User: The target is a bacterial DUF433 domain-containing protein, and the binder is a 72-residue minibinder.

Target sequence: MDFQYIISDPEILGGKPIIKGTRISVQLILEWIASGASIKDIVEEFPHLPYDGVQEAVLYASRWMDNEIVIETKVRA

Starting binder: SKKKEILRVMLRMAYEAPEEEFRNEQLDRITAASFGSVEDLKRVAREIYEAFRKAGIPLSEETLELLAEALQ

What does the site look like?

Advisor: On the target, it combines hydrophobic residues (Leu13, Ile24, Leu28, Trp32 and Phe46) with charged ones (Arg23, Glu31 and Glu45) and polar ones (Ser25, Gln27 and Ser35). The binder meets it mainly with two helices: helix 1 lies against the target's Trp32 and Phe46, and helix 2 against its Leu13, Arg23 and Gln27. All structures and binding outcomes here are computational estimates, not measurements.

User: What happens in a mutant with K4H and D28Q?

Advisor: It comes out far behind the starting design in the prediction, with no reliable bound arrangement. In helix 1, the binder's Lys4 lies against the target's Ser35, Gly36 and Ala37. In helix 2, Asp28 touches the target's Leu13 and forms a salt bridge with its Arg23. Both swaps give up a full charge, and either could be responsible.

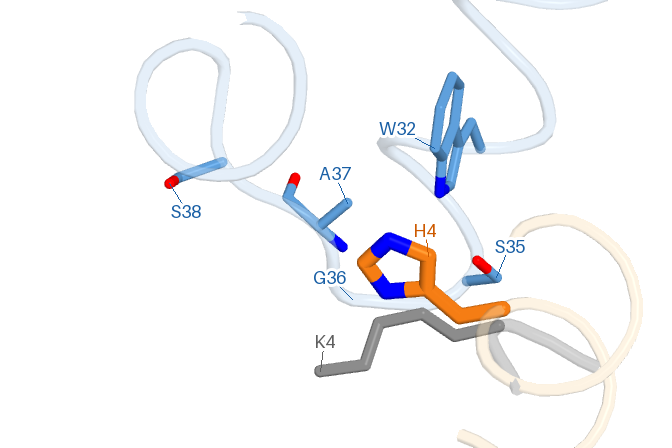
K4H overlaid on the earlier pose, with the old side chain gray, the new one orange and target residues, including Ser35, Gly36 and Ala37, blue. In every panel, a dashed line is a polar contact in that particular model; the description keeps to bonds found in a majority of the models.

User: How about F35E?

Advisor: The modelled interface deteriorates. The binder's Phe35, in the loop after helix 2, rests on the target's Gln27 and Glu31. Glutamate hydrogen bonds to Gln27 instead, and the binder's Ser34 loses contact with the target's Leu28. A negative charge near Glu31 may cost more than the new bond provides.

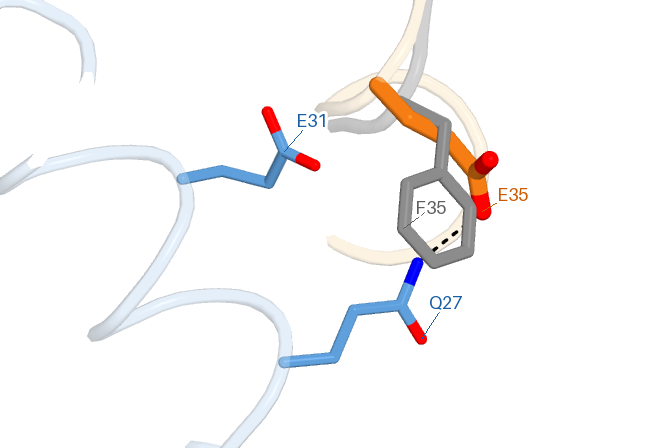
F35E beside the target's Gln27 and Glu31.

User: And K4I with L27W?

Advisor: The pair is predicted to weaken binding greatly, and the binder finds no dependable placement. A branched side chain replaces Lys4 along the target's Ser35 to Ala37, while a bulky ring replaces Leu27 of helix 2 against the target's Arg23. Either shape might fit poorly.

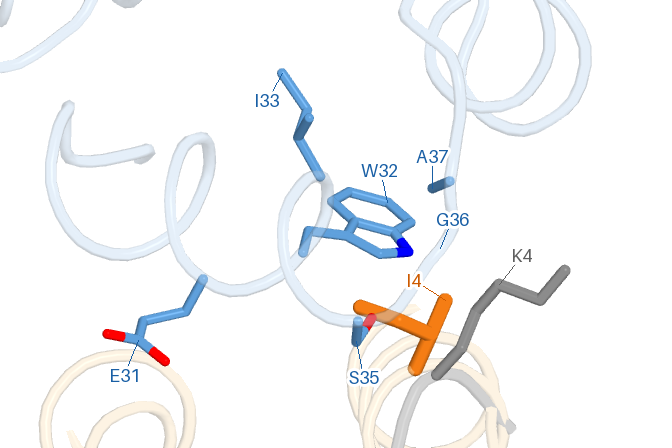
K4I superimposed on the earlier pose, near the target's Ser35, Gly36 and Ala37.

User: What do S1Q and D28W do?

Advisor: This mutant falls far behind in the prediction, and its position on the target is uncertain. The binder's N-terminal Ser1 originally hydrogen bonds to the backbone of the target's Ser35, and Asp28 pairs with the target's Arg23. Tryptophan cannot keep that charge pair, though this mutant does not separate the swaps.

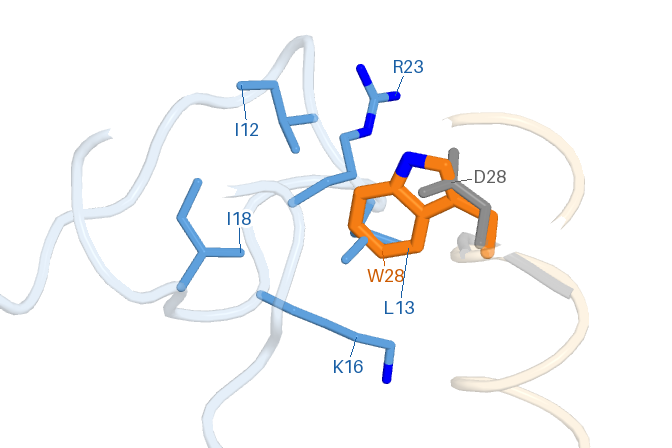
D28W laid onto the earlier pose, near the target's Leu13, Lys16 and Arg23.

User: What about R8I?

Advisor: It is predicted to diminish binding sharply. Arg8, in helix 1, forms a salt bridge with the target's Glu45, and with isoleucine no convincing complex emerges. A short hydrocarbon cannot balance a carboxylate, so the lost salt bridge is a likely cause.

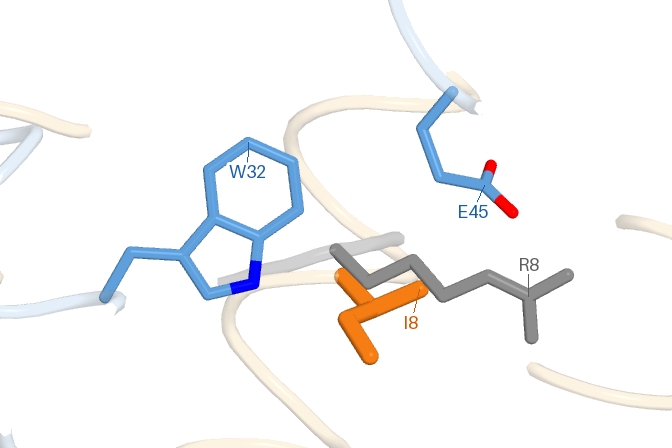
R8I with the target's Trp32 and Glu45.

User: How does K3R with S34A fare?

Advisor: The modelled interface deteriorates severely, leaving no trustworthy contacts. Lys3 in helix 1 pairs with the target's Glu31 and touches its Ser35. Ser34 in helix 2 hydrogen bonds to the target's Gln27 and meets its Leu28 and Glu31. Arginine keeps the charge in a different shape, alanine drops the hydroxyl, and which matters is unresolved.

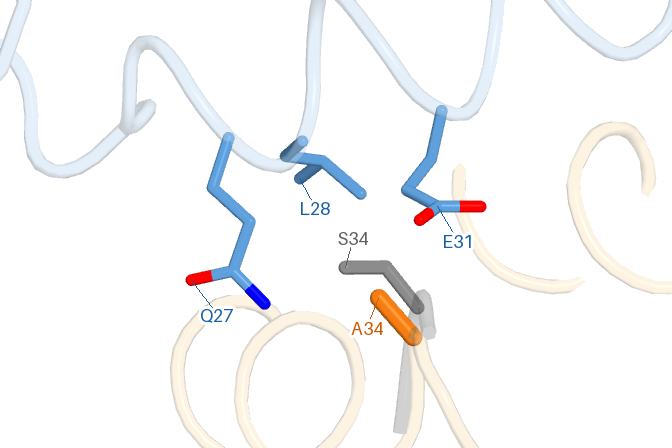
S34A with the target's Gln27, Leu28 and Glu31.

User: And D28W by itself?

Advisor: It comes out far behind in the prediction, with no settled binding mode. This swap therefore does great harm even without S1Q. The likely reason is the loss of Asp28's salt bridge to the target's Arg23, perhaps with crowding near its Leu13.

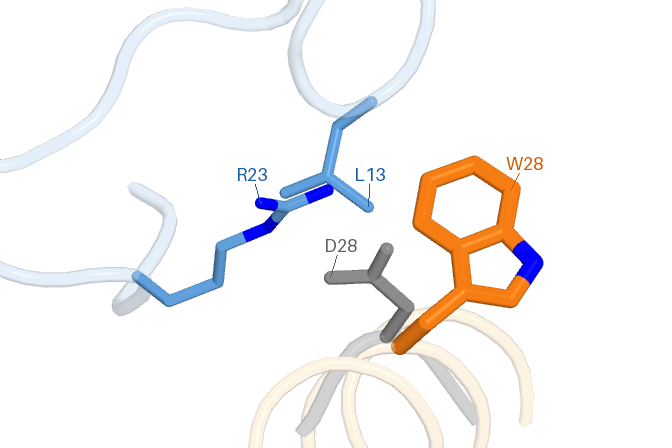
D28W overlaid on the earlier pose, beside the target's Leu13 and Arg23.

User: What does F35S do?

Advisor: It is predicted to strengthen binding, and this mutant becomes the working design. Where phenylalanine rests on the target's Gln27 and Glu31, serine only grazes them. Hydrogen bonds to Gln27 involving the binder's Thr31 and Ser34 also disappear, so the contacts do not explain the gain. Taken with F35E, it suggests that a small, uncharged residue suits this loop position.

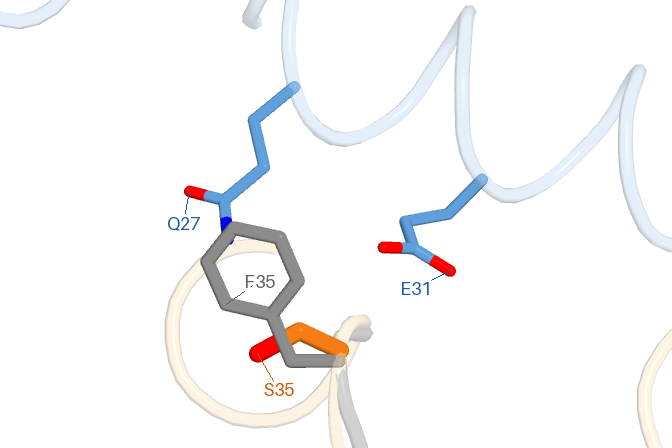
F35S beside the target's Gln27 and Glu31.

User: What if L7V and Y15A are added to that?

Advisor: The mutant lands far behind the working design in the prediction and cannot be placed reliably. In helix 1, Leu7 sits against the target's Trp32, and Tyr15 covers its Ile24 and Phe46. Both swaps shrink side chains that bury hydrophobic surface, which plausibly explains their joint cost.

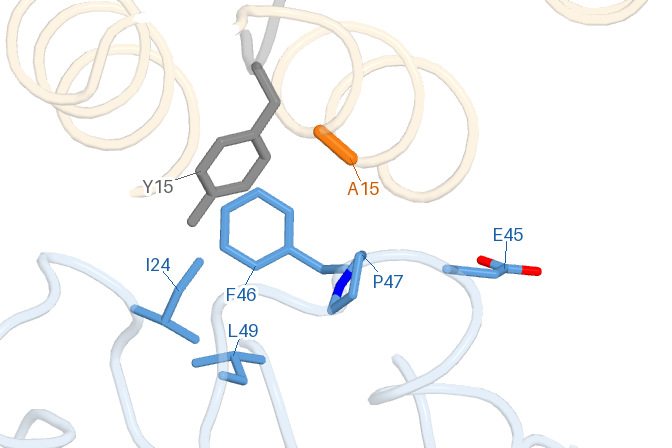
Y15A near the target's Ile24 and Phe46.

User: How about L27I?

Advisor: It is predicted to weaken binding. Isoleucine touches the target's Arg23 as leucine does, but further along helix 2, Ile30 loses the target's Leu28, and Thr31 loses its packing and hydrogen bond with the target's Ser25. Branching close to the backbone may alter how the helix sits.

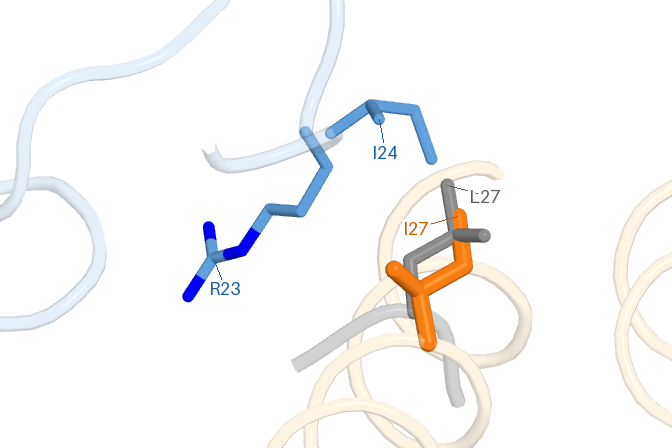
L27I with the target's Arg23 and Ile24.

User: And L7P?

Advisor: The modelled interface deteriorates drastically, with no credible docking. Leu7 meets the target's Trp32 from within helix 1. Proline lacks the backbone hydrogen that a helix uses for its own bonding, so it probably distorts the helix as well as that contact.

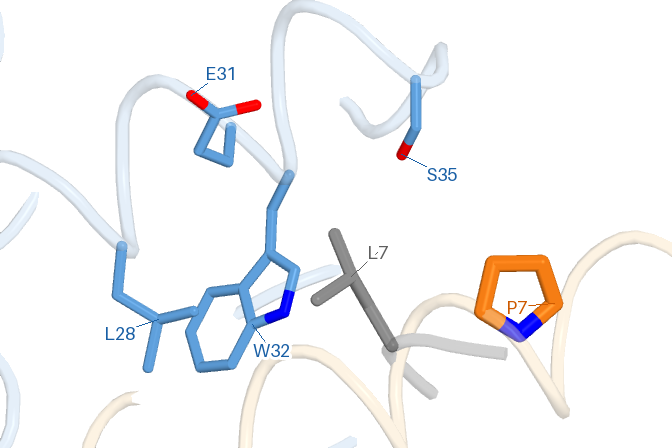
L7P near the target's Leu28 and Trp32.

User: What comes of R12I with S34R?

Advisor: Together they are predicted to diminish binding greatly, and the bound position is unclear. Arg12 in helix 1 lies on the target's Phe46 and makes a salt bridge to its Glu45, which isoleucine cannot do. Ser34 sits against the target's Leu28 and Glu31, where arginine may be too large. Neither effect is isolated.

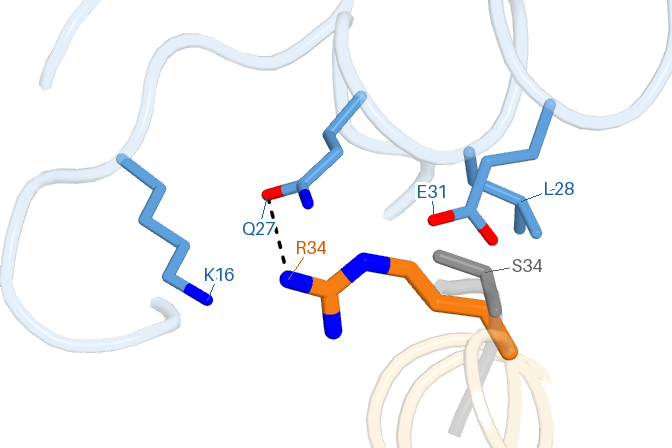
S34R among the target's Lys16, Gln27, Leu28 and Glu31.

User: What about K4T and L11Y?

Advisor: This mutant comes out far behind in the prediction, and the binder shifts. Leu11 of helix 1 nestles among the target's Leu28, Trp32 and Phe46. Tyrosine leaves Trp32, reaches Ile24 and Arg23, and hydrogen bonds to the Arg23 backbone. Thr4 touches the target's Glu31 instead of its Ser35 to Ala37.

Elsewhere on the binder, Ser1 loses its hydrogen bond, Lys3 loses its salt bridge, and Arg8 leans on the target's Trp32 rather than Glu45. The new contacts apparently fail to make up for the old, and either swap could drive the shift.

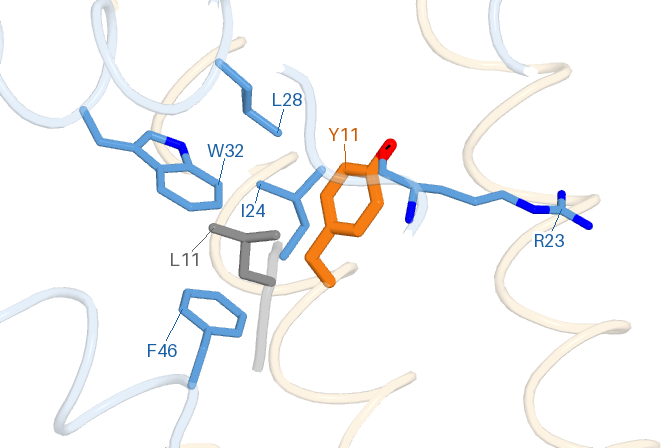
L11Y among the target's Arg23, Ile24, Leu28, Trp32 and Phe46.

User: And S1T with K4M?

Advisor: They are predicted to weaken binding severely, with no clear bound arrangement. The binder's Ser1 and Lys4 both engage the target around its Ser35. Threonine keeps a hydroxyl but adds a branch, and methionine keeps a long chain but lacks the charge. The contacts do not reveal which matters.

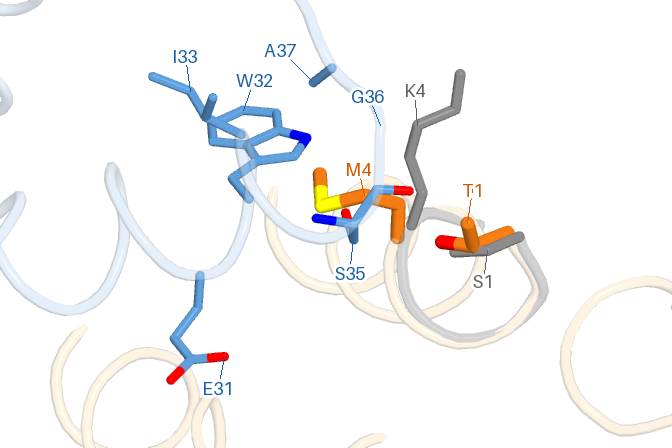
K4M and S1T laid onto the earlier pose, near the target's Ser35, Gly36 and Ala37.

User: How do R12M and T31I fare?

Advisor: The modelled interface deteriorates greatly, and the placement becomes unreliable. Methionine cannot reproduce Arg12's salt bridge with the target's Glu45. Thr31 in helix 2 touches the target's Leu13 and hydrogen bonds to its Ser25, whereas isoleucine has no hydroxyl. Either polar loss could contribute.

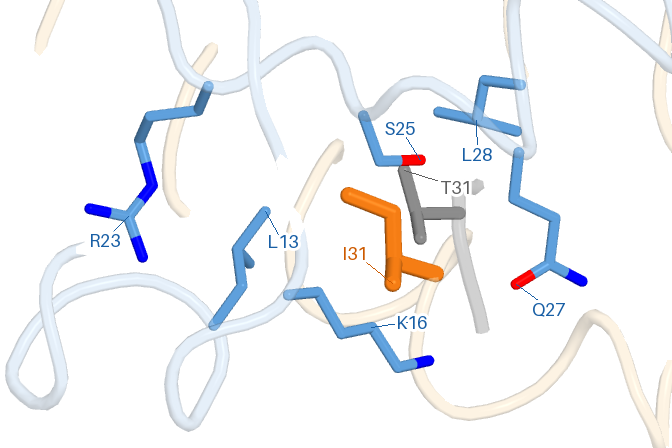
T31I near the target's Leu13, Arg23 and Ser25.

User: What does T31N do?

Advisor: It is predicted to boost binding, and it joins F35S in the working design. Asparagine keeps threonine's contact with the target's Leu13 and its hydrogen bond to Ser25, and adds hydrogen bonds to the backbone of Arg23 and Ser25. Its amide can both donate and accept, which seems to suit this target loop. The binder's Lys4 also gains a backbone hydrogen bond to the target's Ser35, and the binder's own Ser35 settles against the target's Glu31.

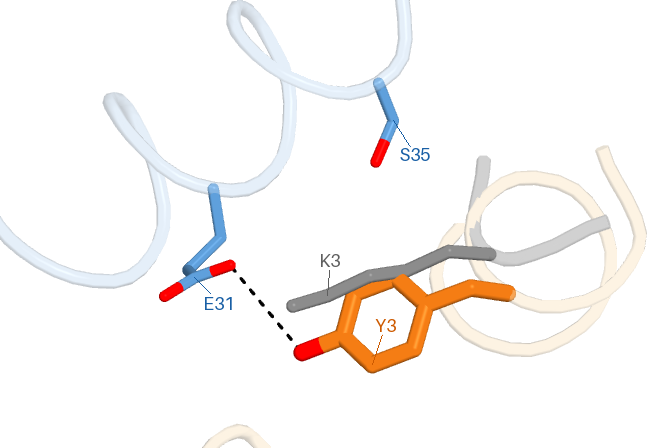
T31N near the target's Leu13, Arg23 and Ser25.

User: And K3Y, made on the design carrying only F35S?

Advisor: It comes out far behind that design in the prediction, without a dependable complex. Lys3 touches the target's Ser35 and forms a salt bridge with its Glu31. A neutral ring cannot supply that charge, which probably accounts for the loss.

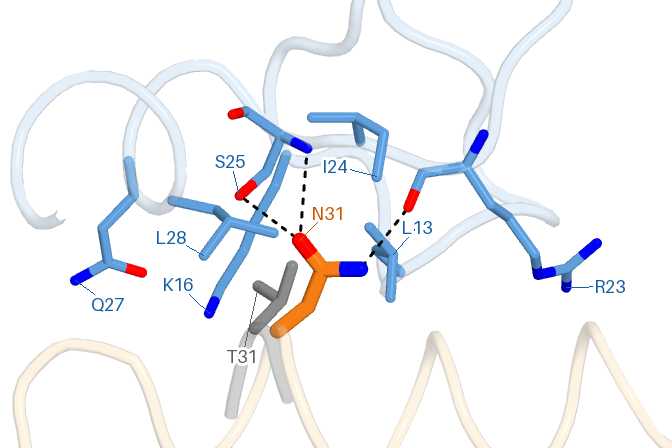
K3Y with the target's Glu31 and Ser35.

User: What about L7I and S34V on the working design?

Advisor: The modelled interface improves, and both swaps are kept. Ile7 rests on the target's Trp32 as leucine does. Val34 retains serine's contacts with the target's Leu28 and Glu31 and adds Gln27. Meanwhile, the binder's Ile30 and Ser35 lose touch with the target's Leu28 and Glu31, respectively. Snugger packing may explain the gain, but neither swap can be credited alone.

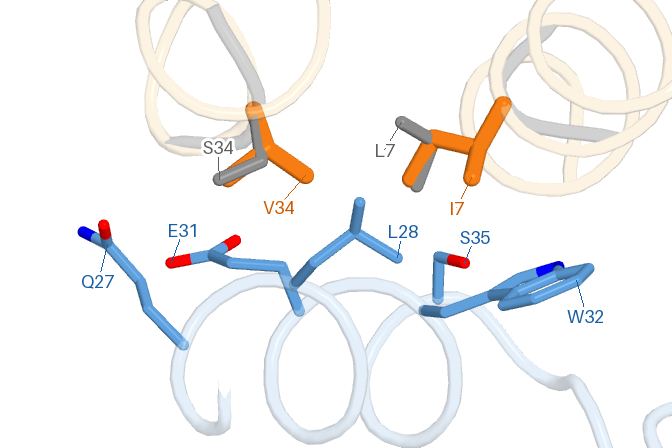
S34V and L7I with the target's Gln27, Leu28, Glu31 and Trp32.

User: Which design is best overall?

Advisor: The one carrying L7I, T31N, S34V and F35S. It comes out far ahead of the start in the prediction, and its interface is modelled with confidence.

Final binder: SKKKEIIRVMLRMAYEAPEEEFRNEQLDRINAAVSGSVEDLKRVAREIYEAFRKAGIPLSEETLELLAEALQ

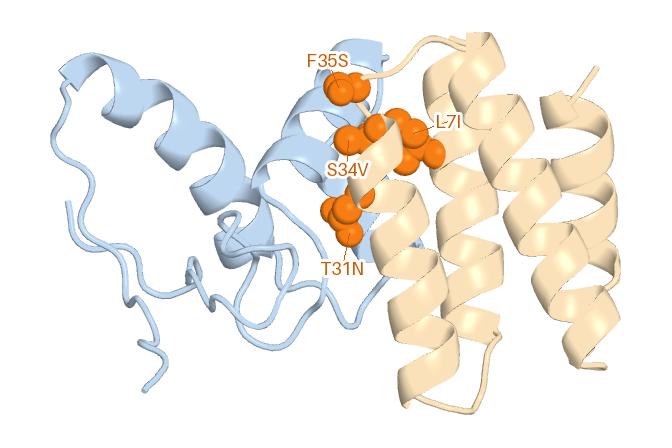
The whole final complex, with the target pale blue, the binder pale orange and side chains that differ from the start as orange spheres.

User: So what does this target want from a binder?

Advisor: The predictions favor hydrophobic packing flanked by matched charges. On helix 1, Ile7, Leu11 and Tyr15 cover the target's Trp32, Leu28, Phe46 and Ile24. The binder's Lys3 pairs with the target's Glu31, Arg8 and Arg12 with its Glu45, and Asp28 with its Arg23. They also favor an amide at binder position 31 to bond with the target's loop backbone, valine at 34 alongside isoleucine at 7, and a small neutral residue at 35.

Single swaps argue against removing the charge at binder positions 3, 8 or 28, and against proline at 7, isoleucine at 27 or glutamate at 35. Keeping the binder's Ser1, Lys4, Leu11, Arg12 and Tyr15 also looks prudent, though that evidence comes only from paired swaps.